# A nanobody against F420H(2)-dependent biliverdin reductase

How do you fit a loop to a surface that is both charged and greasy? Our site on F420H(2)-dependent biliverdin reductase sets arginines and a lysine beside valines and tyrosines. Burying nonpolar surface is generally favorable, but any charge that loses its water needs something in return.

Here is the target: MDAGEQHDADDEFVRFWQERRVCFLSTRRADGTPHLVPVGVTYDHATRNARVITSRDTAKARNVRRAAGAVVAVGQVDGRRWSTLEGVATVRDDAGAVRDAETRYAARYRQPRANPERVVIEIDVRRFLGTVRPSERRPGA

And here is our starting nanobody: QLQLVESGGGLVQAGGSMRLSCAASRNVALYSMGWHRQAPGKQRELVAKIFAEDIYYADSVKGRFTISRDNTKNTVYLQMNSLKVEDTAVYYCAASEFDEDLPYWGQGTQVTVSS

Modelled complex:
Amino acid sequence: MDAGEQHDADDEFVRFWQERRVCFLSTRRADGTPHLVPVGVTYDHATRNARVITSRDTAKARNVRRAAGAVVAVGQVDGRRWSTLEGVATVRDDAGAVRDAETRYAARYRQPRANPERVVIEIDVRRFLGTVRPSERRPGA
Amino acid sequence: QLQLVESGGGLVQAGGSMRLSCAASRNVALYSMGWHRQAPGKQRELVAKIFAEDIYYADSVKGRFTISRDNTKNTVYLQMNSLKVEDTAVYYCAASEFDEDLPYWGQGTQVTVSS
């Protein structure tokens, strides 16, 4: 794939994650069973970080916090187009990380309500699946 | 932009019934939909909310009010029975895609319950 085709595939992938769409987050319960719930997701391909805002005491936040290096996935589908981001998550509660996540959320979705319990699930994305994917060759450094 | 239009408010005698409607300008089947009310001099308070199969009612209205939705019409309803003078307020429809969202609001409809 040459540089022009690489940019086209990456542009389509980035656009798919910028379009307003309900996504799902998969986490693992304490008993090992799957937990799969609708969420808003923001994804930054330059840093390969995805973000889910939530409240500190939700099941998804507890599931991620329970174990260091929690393996999670987020996904979305639109007809035949779909994309899944797999990675390792942490929960951040510092004001800077939460504010940054809220700003990104507002750009894709809507301004969040005031929520003093808000945390962000940050996902270090390691793997891409779907019919909409970035090019397999990394962009030039 | 999501627009919400309430209707069905008005004057009703205590003990009476009234049904409010809220029509959305686009598909809201996956949205959390709710009713809030604001009496003069008071803060706006949540009255009822529906999201998927989950329904919430404020204690002050449990057993008297019923929230429902018709997704084919993008409309949410509030059936209010056994109305009390204390239910007098402007009733606002609210919608959000996620609980984290600042809701979209309608302009409100006045409900006045006379003794």

Numbering runs sequentially along each chain, with no antibody scheme. The nanobody initially meets the target through its CDR3 loop. All the structures and binding effects we discuss are computed, not measured. Each variant is built on and compared with the best design so far, which we call the template.

## E100Y and Y104W

We begin with E100Y and Y104W together, and the variant is predicted to bind more weakly. In the template, binder E100 forms a salt bridge with target R118, while binder Y104 rests against target R110. The replacements remove a charge and add bulk, but the variant cannot be placed reliably, and we cannot divide the blame.

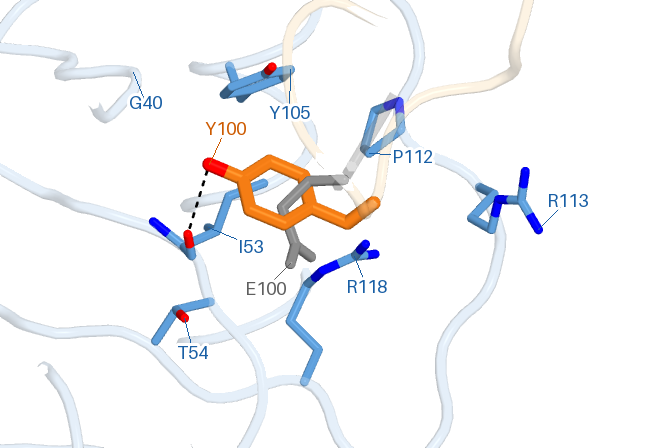
E100Y, with the old side chain gray, the new one orange, and target residues including I53, R113 and R118 blue. In every panel, a dashed line is a polar contact in that particular model; the discussion ignores those that don't recur across predictions.

## F98L

With F98L, the nanobody is predicted to bind more tightly. The phenylalanine lies against target V22, V39, G40 and Y109, and leucine keeps all but G40. Nearby, binder E100 and D101 gain salt bridges to target R113 and R20, respectively, though a backbone hydrogen bond to target R118 goes. Perhaps the smaller side chain lets the loop settle differently. This becomes our template.

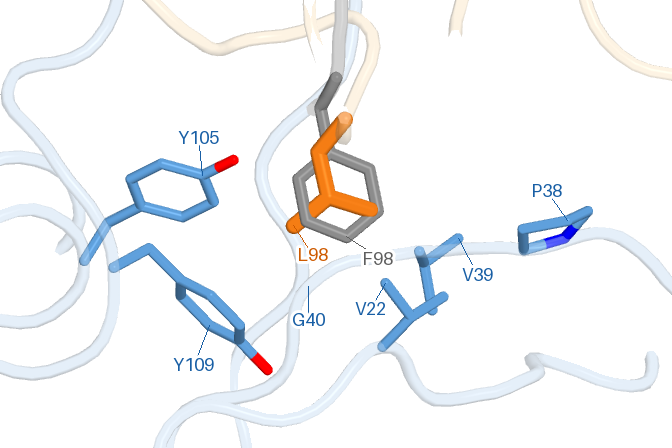
F98L among target V22, V39, G40 and Y109.

## D99Y

The replacement D99Y is predicted to destabilize the complex greatly. Binder D99 holds target R113 through a salt bridge and a backbone hydrogen bond. No dependable arrangement emerges for tyrosine, so we can only infer that the lost charge or the large ring is responsible.

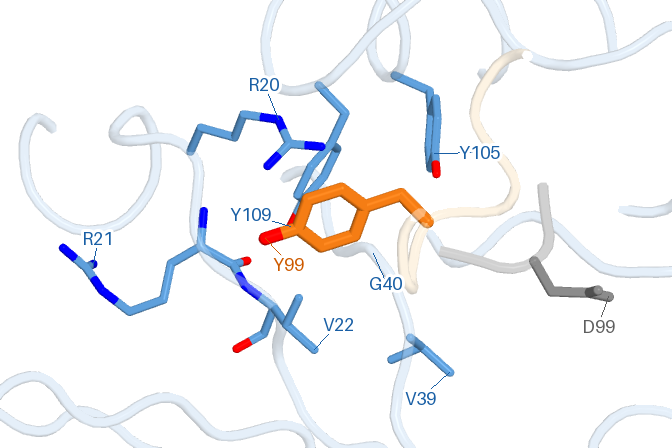
D99Y laid onto the template's pose, near target V22, V39 and Y109.

## L98Y

What about L98Y? It is predicted to bind far worse. Leucine sits against target V22, V39 and Y109, whereas the tyrosine's position is uncertain. Restoring a ring and adding a hydroxyl plausibly asks too much of this nonpolar patch, so leucine stays.

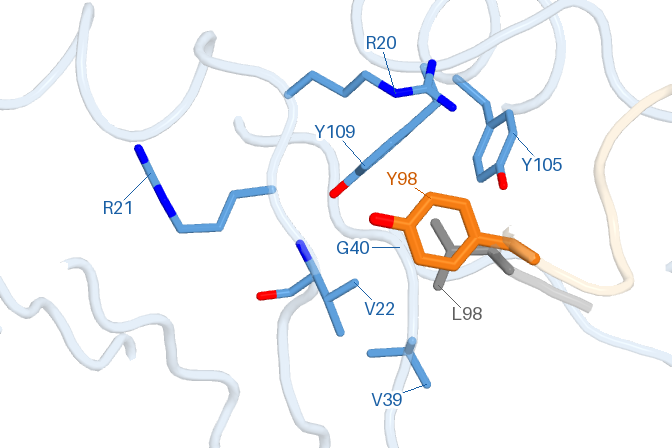
L98Y beside target V22, V39, Y105 and Y109.

## F51V

Over in CDR2, F51V is predicted to bind much more weakly. Binder F51 only grazes target P38, and the variant yields no trustworthy binding geometry. The contacts do not explain so large an effect.

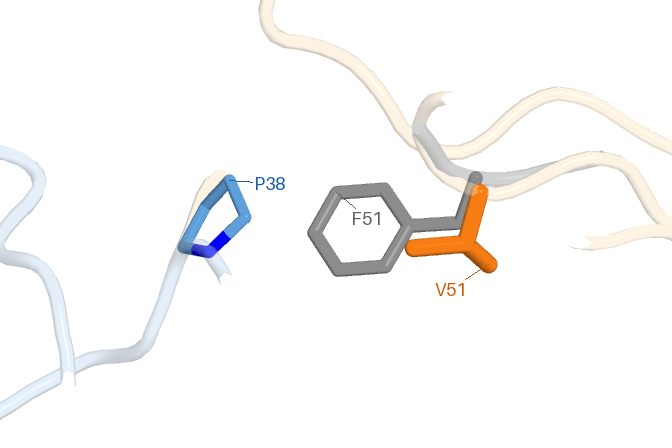
F51V superimposed on the template's pose, next to target P38.

## E100Y

Now take E100Y alone, which is predicted to destabilize the complex severely. Consider how much this glutamate does. It pairs with target R113 and R118, hydrogen-bonds to N115, and lies against I53, T54 and Y105. We cannot say where tyrosine would sit, but a neutral ring cannot reproduce those salt bridges.

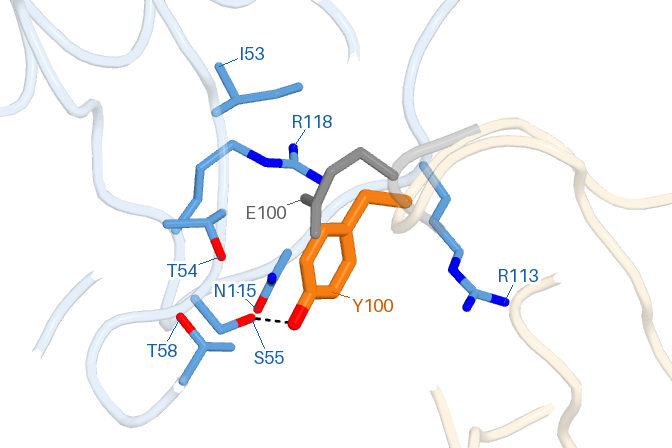
E100Y with target I53, T54, R113, N115 and R118.

## E97Y and L98A

Combining E97Y with L98A gives a variant predicted to bind far worse. In the template, binder E97 pairs with target R20, and binder L98 covers the valine patch. The new contacts are uncertain. Losing the charge, shrinking the hydrophobic side chain, or both could account for the result.

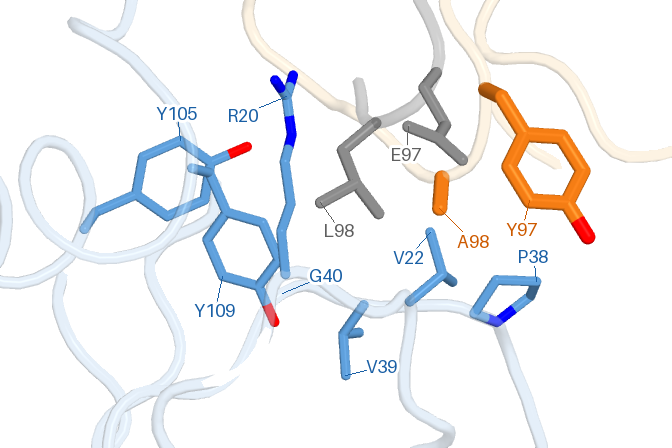
E97Y and L98A near target R20, V22, V39 and Y109.

## D99I

With D99I, the prediction is much weaker binding. As with tyrosine, the salt bridge to target R113 is no longer possible, and the modelled complex is unreliable. Two differently shaped neutral residues fare alike, which suggests that charge matters here.

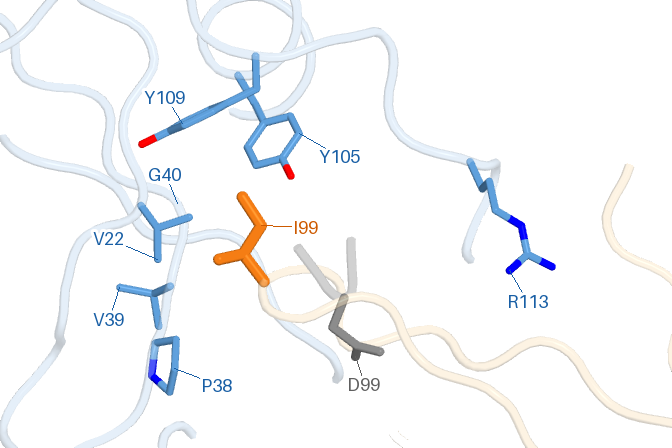
D99I with target V39, Y105, Y109 and R113.

## D99E

At the same position, D99E is predicted to stabilize the complex. Glutamate keeps the backbone hydrogen bond to target R113, but trades that salt bridge for one with target K60 and adds a hydrogen bond to T54. The extra methylene seems to bring new partners within reach. In CDR2, binder E53 and D54 also pick up contacts around target T58 and A59, although binder L102 loses a backbone hydrogen bond to target Q111. We carry E99 forward alongside L98.

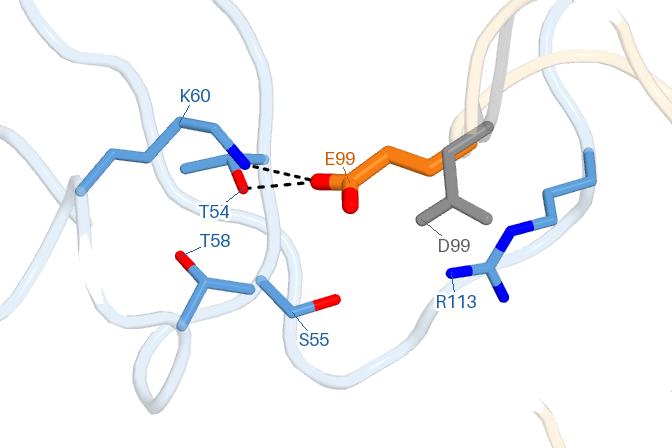
D99E among target T54, S55, T58, K60 and R113.

## A52G

Back in CDR2, A52G is predicted to bind worse. Alanine only brushes target V37, and glycine makes no lasting contact. Its neighbors F51 and E53, however, lose their packing against target P38 and A59. Glycine may loosen this loop, at a cost that the backbone hydrogen bonds gained in CDR3 do not repay.

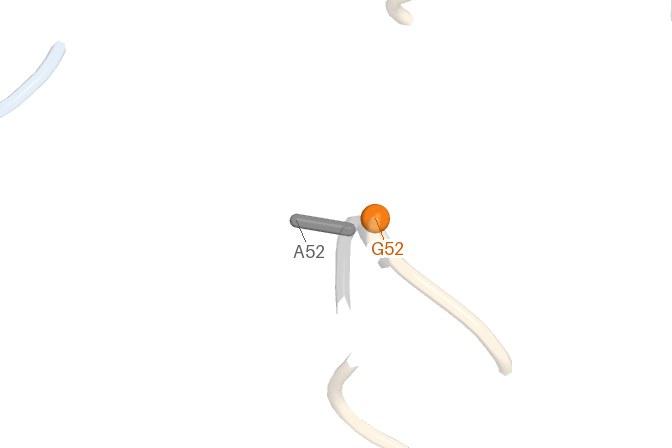
A52G, with the old binder laid onto the new pose and no target residue close enough to draw.

## L30I and L102D

Together, L30I and L102D are predicted to destabilize the complex. In CDR1, binder L30 touches target P38, a contact isoleucine does not maintain. Binder L102 lies along target Q111 and R113 and makes a backbone hydrogen bond to R110, while aspartate merely skims that stretch. Either loss could matter, and nearby arginines evidently do not guarantee an acid a salt bridge.

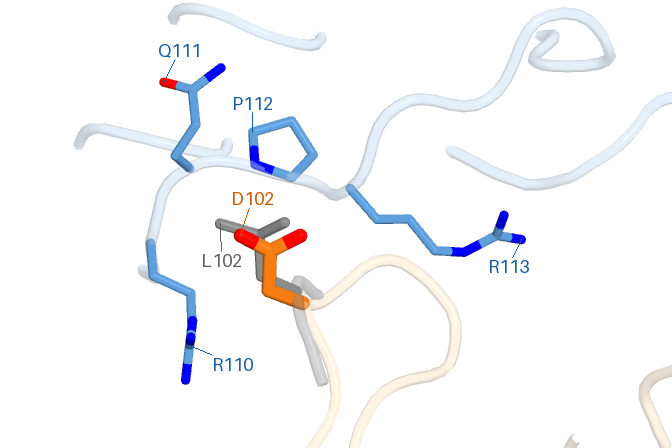
L102D alongside target R110, Q111, P112 and R113.

## D101L

For D101L, predicted binding is essentially unchanged. Leucine preserves the packing against target Y105 and R110, but gives up aspartate's hydrogen bond to Y105 and salt bridge to R20. Binder E97 also loses its hold on target R20 and V22. Burying a nonpolar side chain may offset these losses. The template keeps D101.

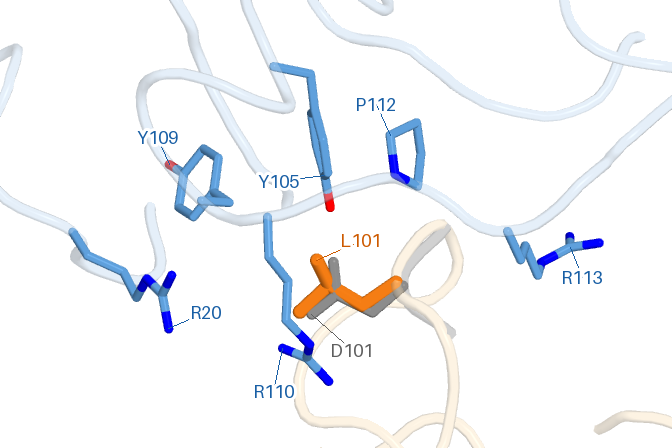
D101L near target R20, Y105 and R110.

## E99H

The variant carrying E99H is predicted to bind far more weakly. Glutamate engages target K60 and T54, while histidine cannot be located with any assurance. Histidine can form hydrogen bonds but is mostly neutral, so polarity alone appears insufficient at this position.

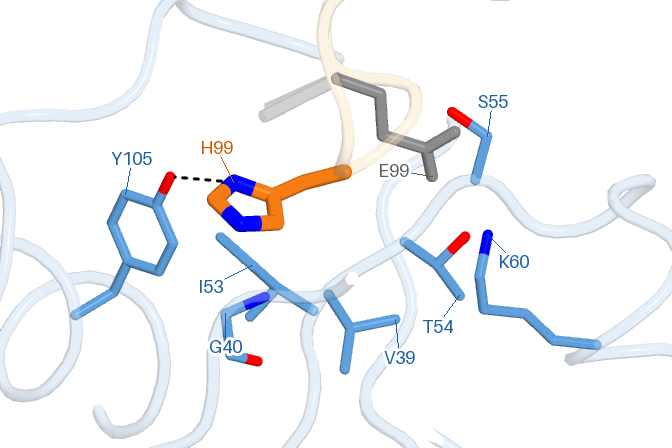
E99H beside target I53, T54, S55 and K60.

## E100P and D101K

Put E100P with D101K, and the nanobody is predicted to bind much worse. The two acids pair with target R113, R118 and R20, and we have no credible geometry for their replacements. Proline removes a charge and a backbone NH, while lysine brings positive charge toward arginines. Either could be costly.

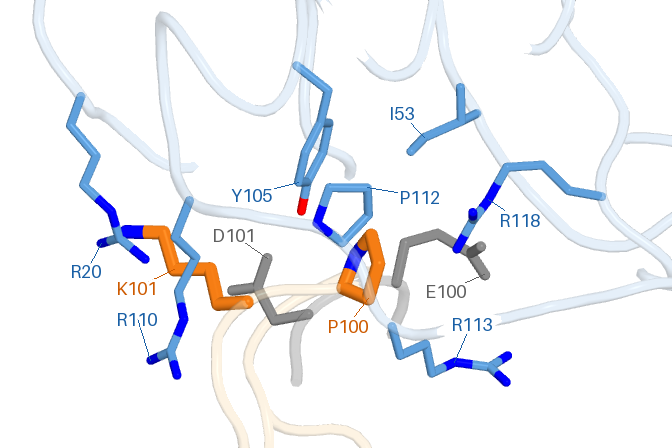
E100P and D101K laid onto the template's pose, near target R20, R110, R113 and R118.

## L98I and P103D

The pair L98I and P103D is predicted to bind more tightly. In this template, leucine contacts target V22, V39, G40 and Y109, and isoleucine adds target Y105. Binder P103 has no consistent partner, whereas aspartate forms a salt bridge with target R110. Meanwhile, binder E97 loses its bridge to target R20, and binder Y104 its hydrogen bond to target R110. Better packing and the new charge pair may each contribute, and we keep both replacements.

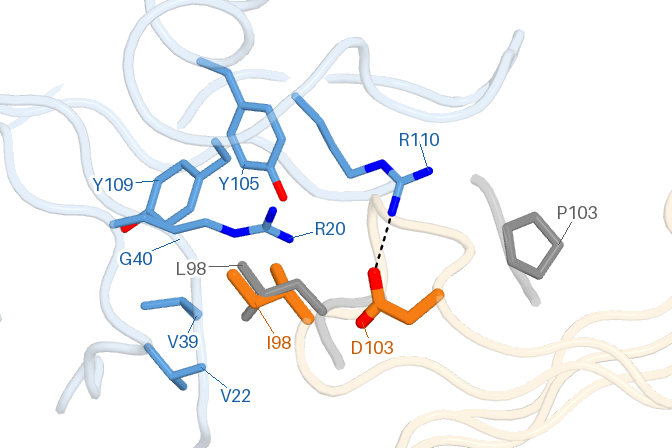
L98I and P103D with target V22, V39, Y105, Y109 and R110.

## E99D and E100D

Shortening two acids, with E99D and E100D, is predicted to destabilize the complex. Binder residue 99 gives up target K60 and T54 and pairs with R113 again. Binder residue 100 keeps its bridge to target R118, but loses the one to R113 and the hydrogen bond to N115. The charge is unchanged, so reach is the likely issue, though the effect of E100D alone is unknown.

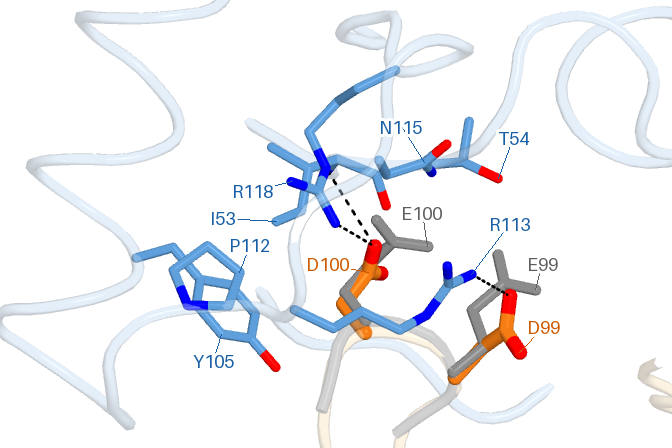
E99D and E100D near target T54, R113, N115 and R118.

## F98I, D99E and P103D together

The best design overall carries F98I, D99E and P103D, and is predicted to bind far better than the start. Its interface is modelled with confidence, although real binding remains untested.

Its sequence is: QLQLVESGGGLVQAGGSMRLSCAASRNVALYSMGWHRQAPGKQRELVAKIFAEDIYYADSVKGRFTISRDNTKNTVYLQMNSLKVEDTAVYYCAASEIEEDLDYWGQGTQVTVSS

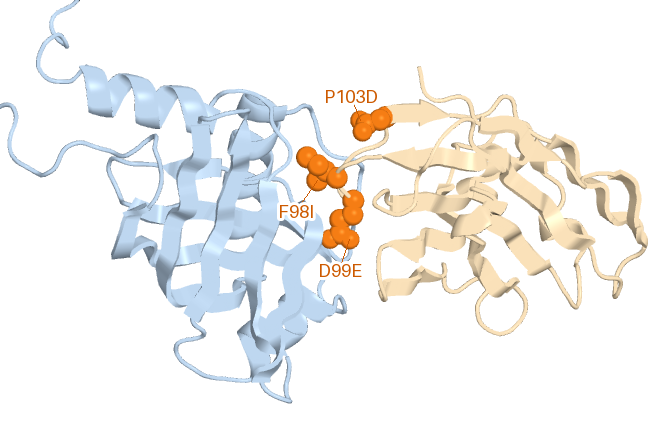
The whole complex, with the target pale blue, the binder pale orange, and side chains that differ from the start as orange spheres.

So what does this target want? The predictions favor an acidic CDR3 with a medium-sized aliphatic residue at binder position 98, set against target V22, V39 and Y109. Leucine or isoleucine suits that patch, while aromatic rings fare worse. They favor glutamate at binder positions 99 and 100, long enough to reach target K60 from the first and R113 and R118 from the second. Aspartate at binder 103 offers a partner for target R110, though we see it only together with I98.

Charge is not needed everywhere, since binder 101 accepts leucine, and the best design keeps leucine at 102. In CDR2, the predictions favor retaining F51 and A52 despite their light contacts. Above all, they argue against putting a neutral residue at 99, tyrosine at 98 or 100, or valine at 51.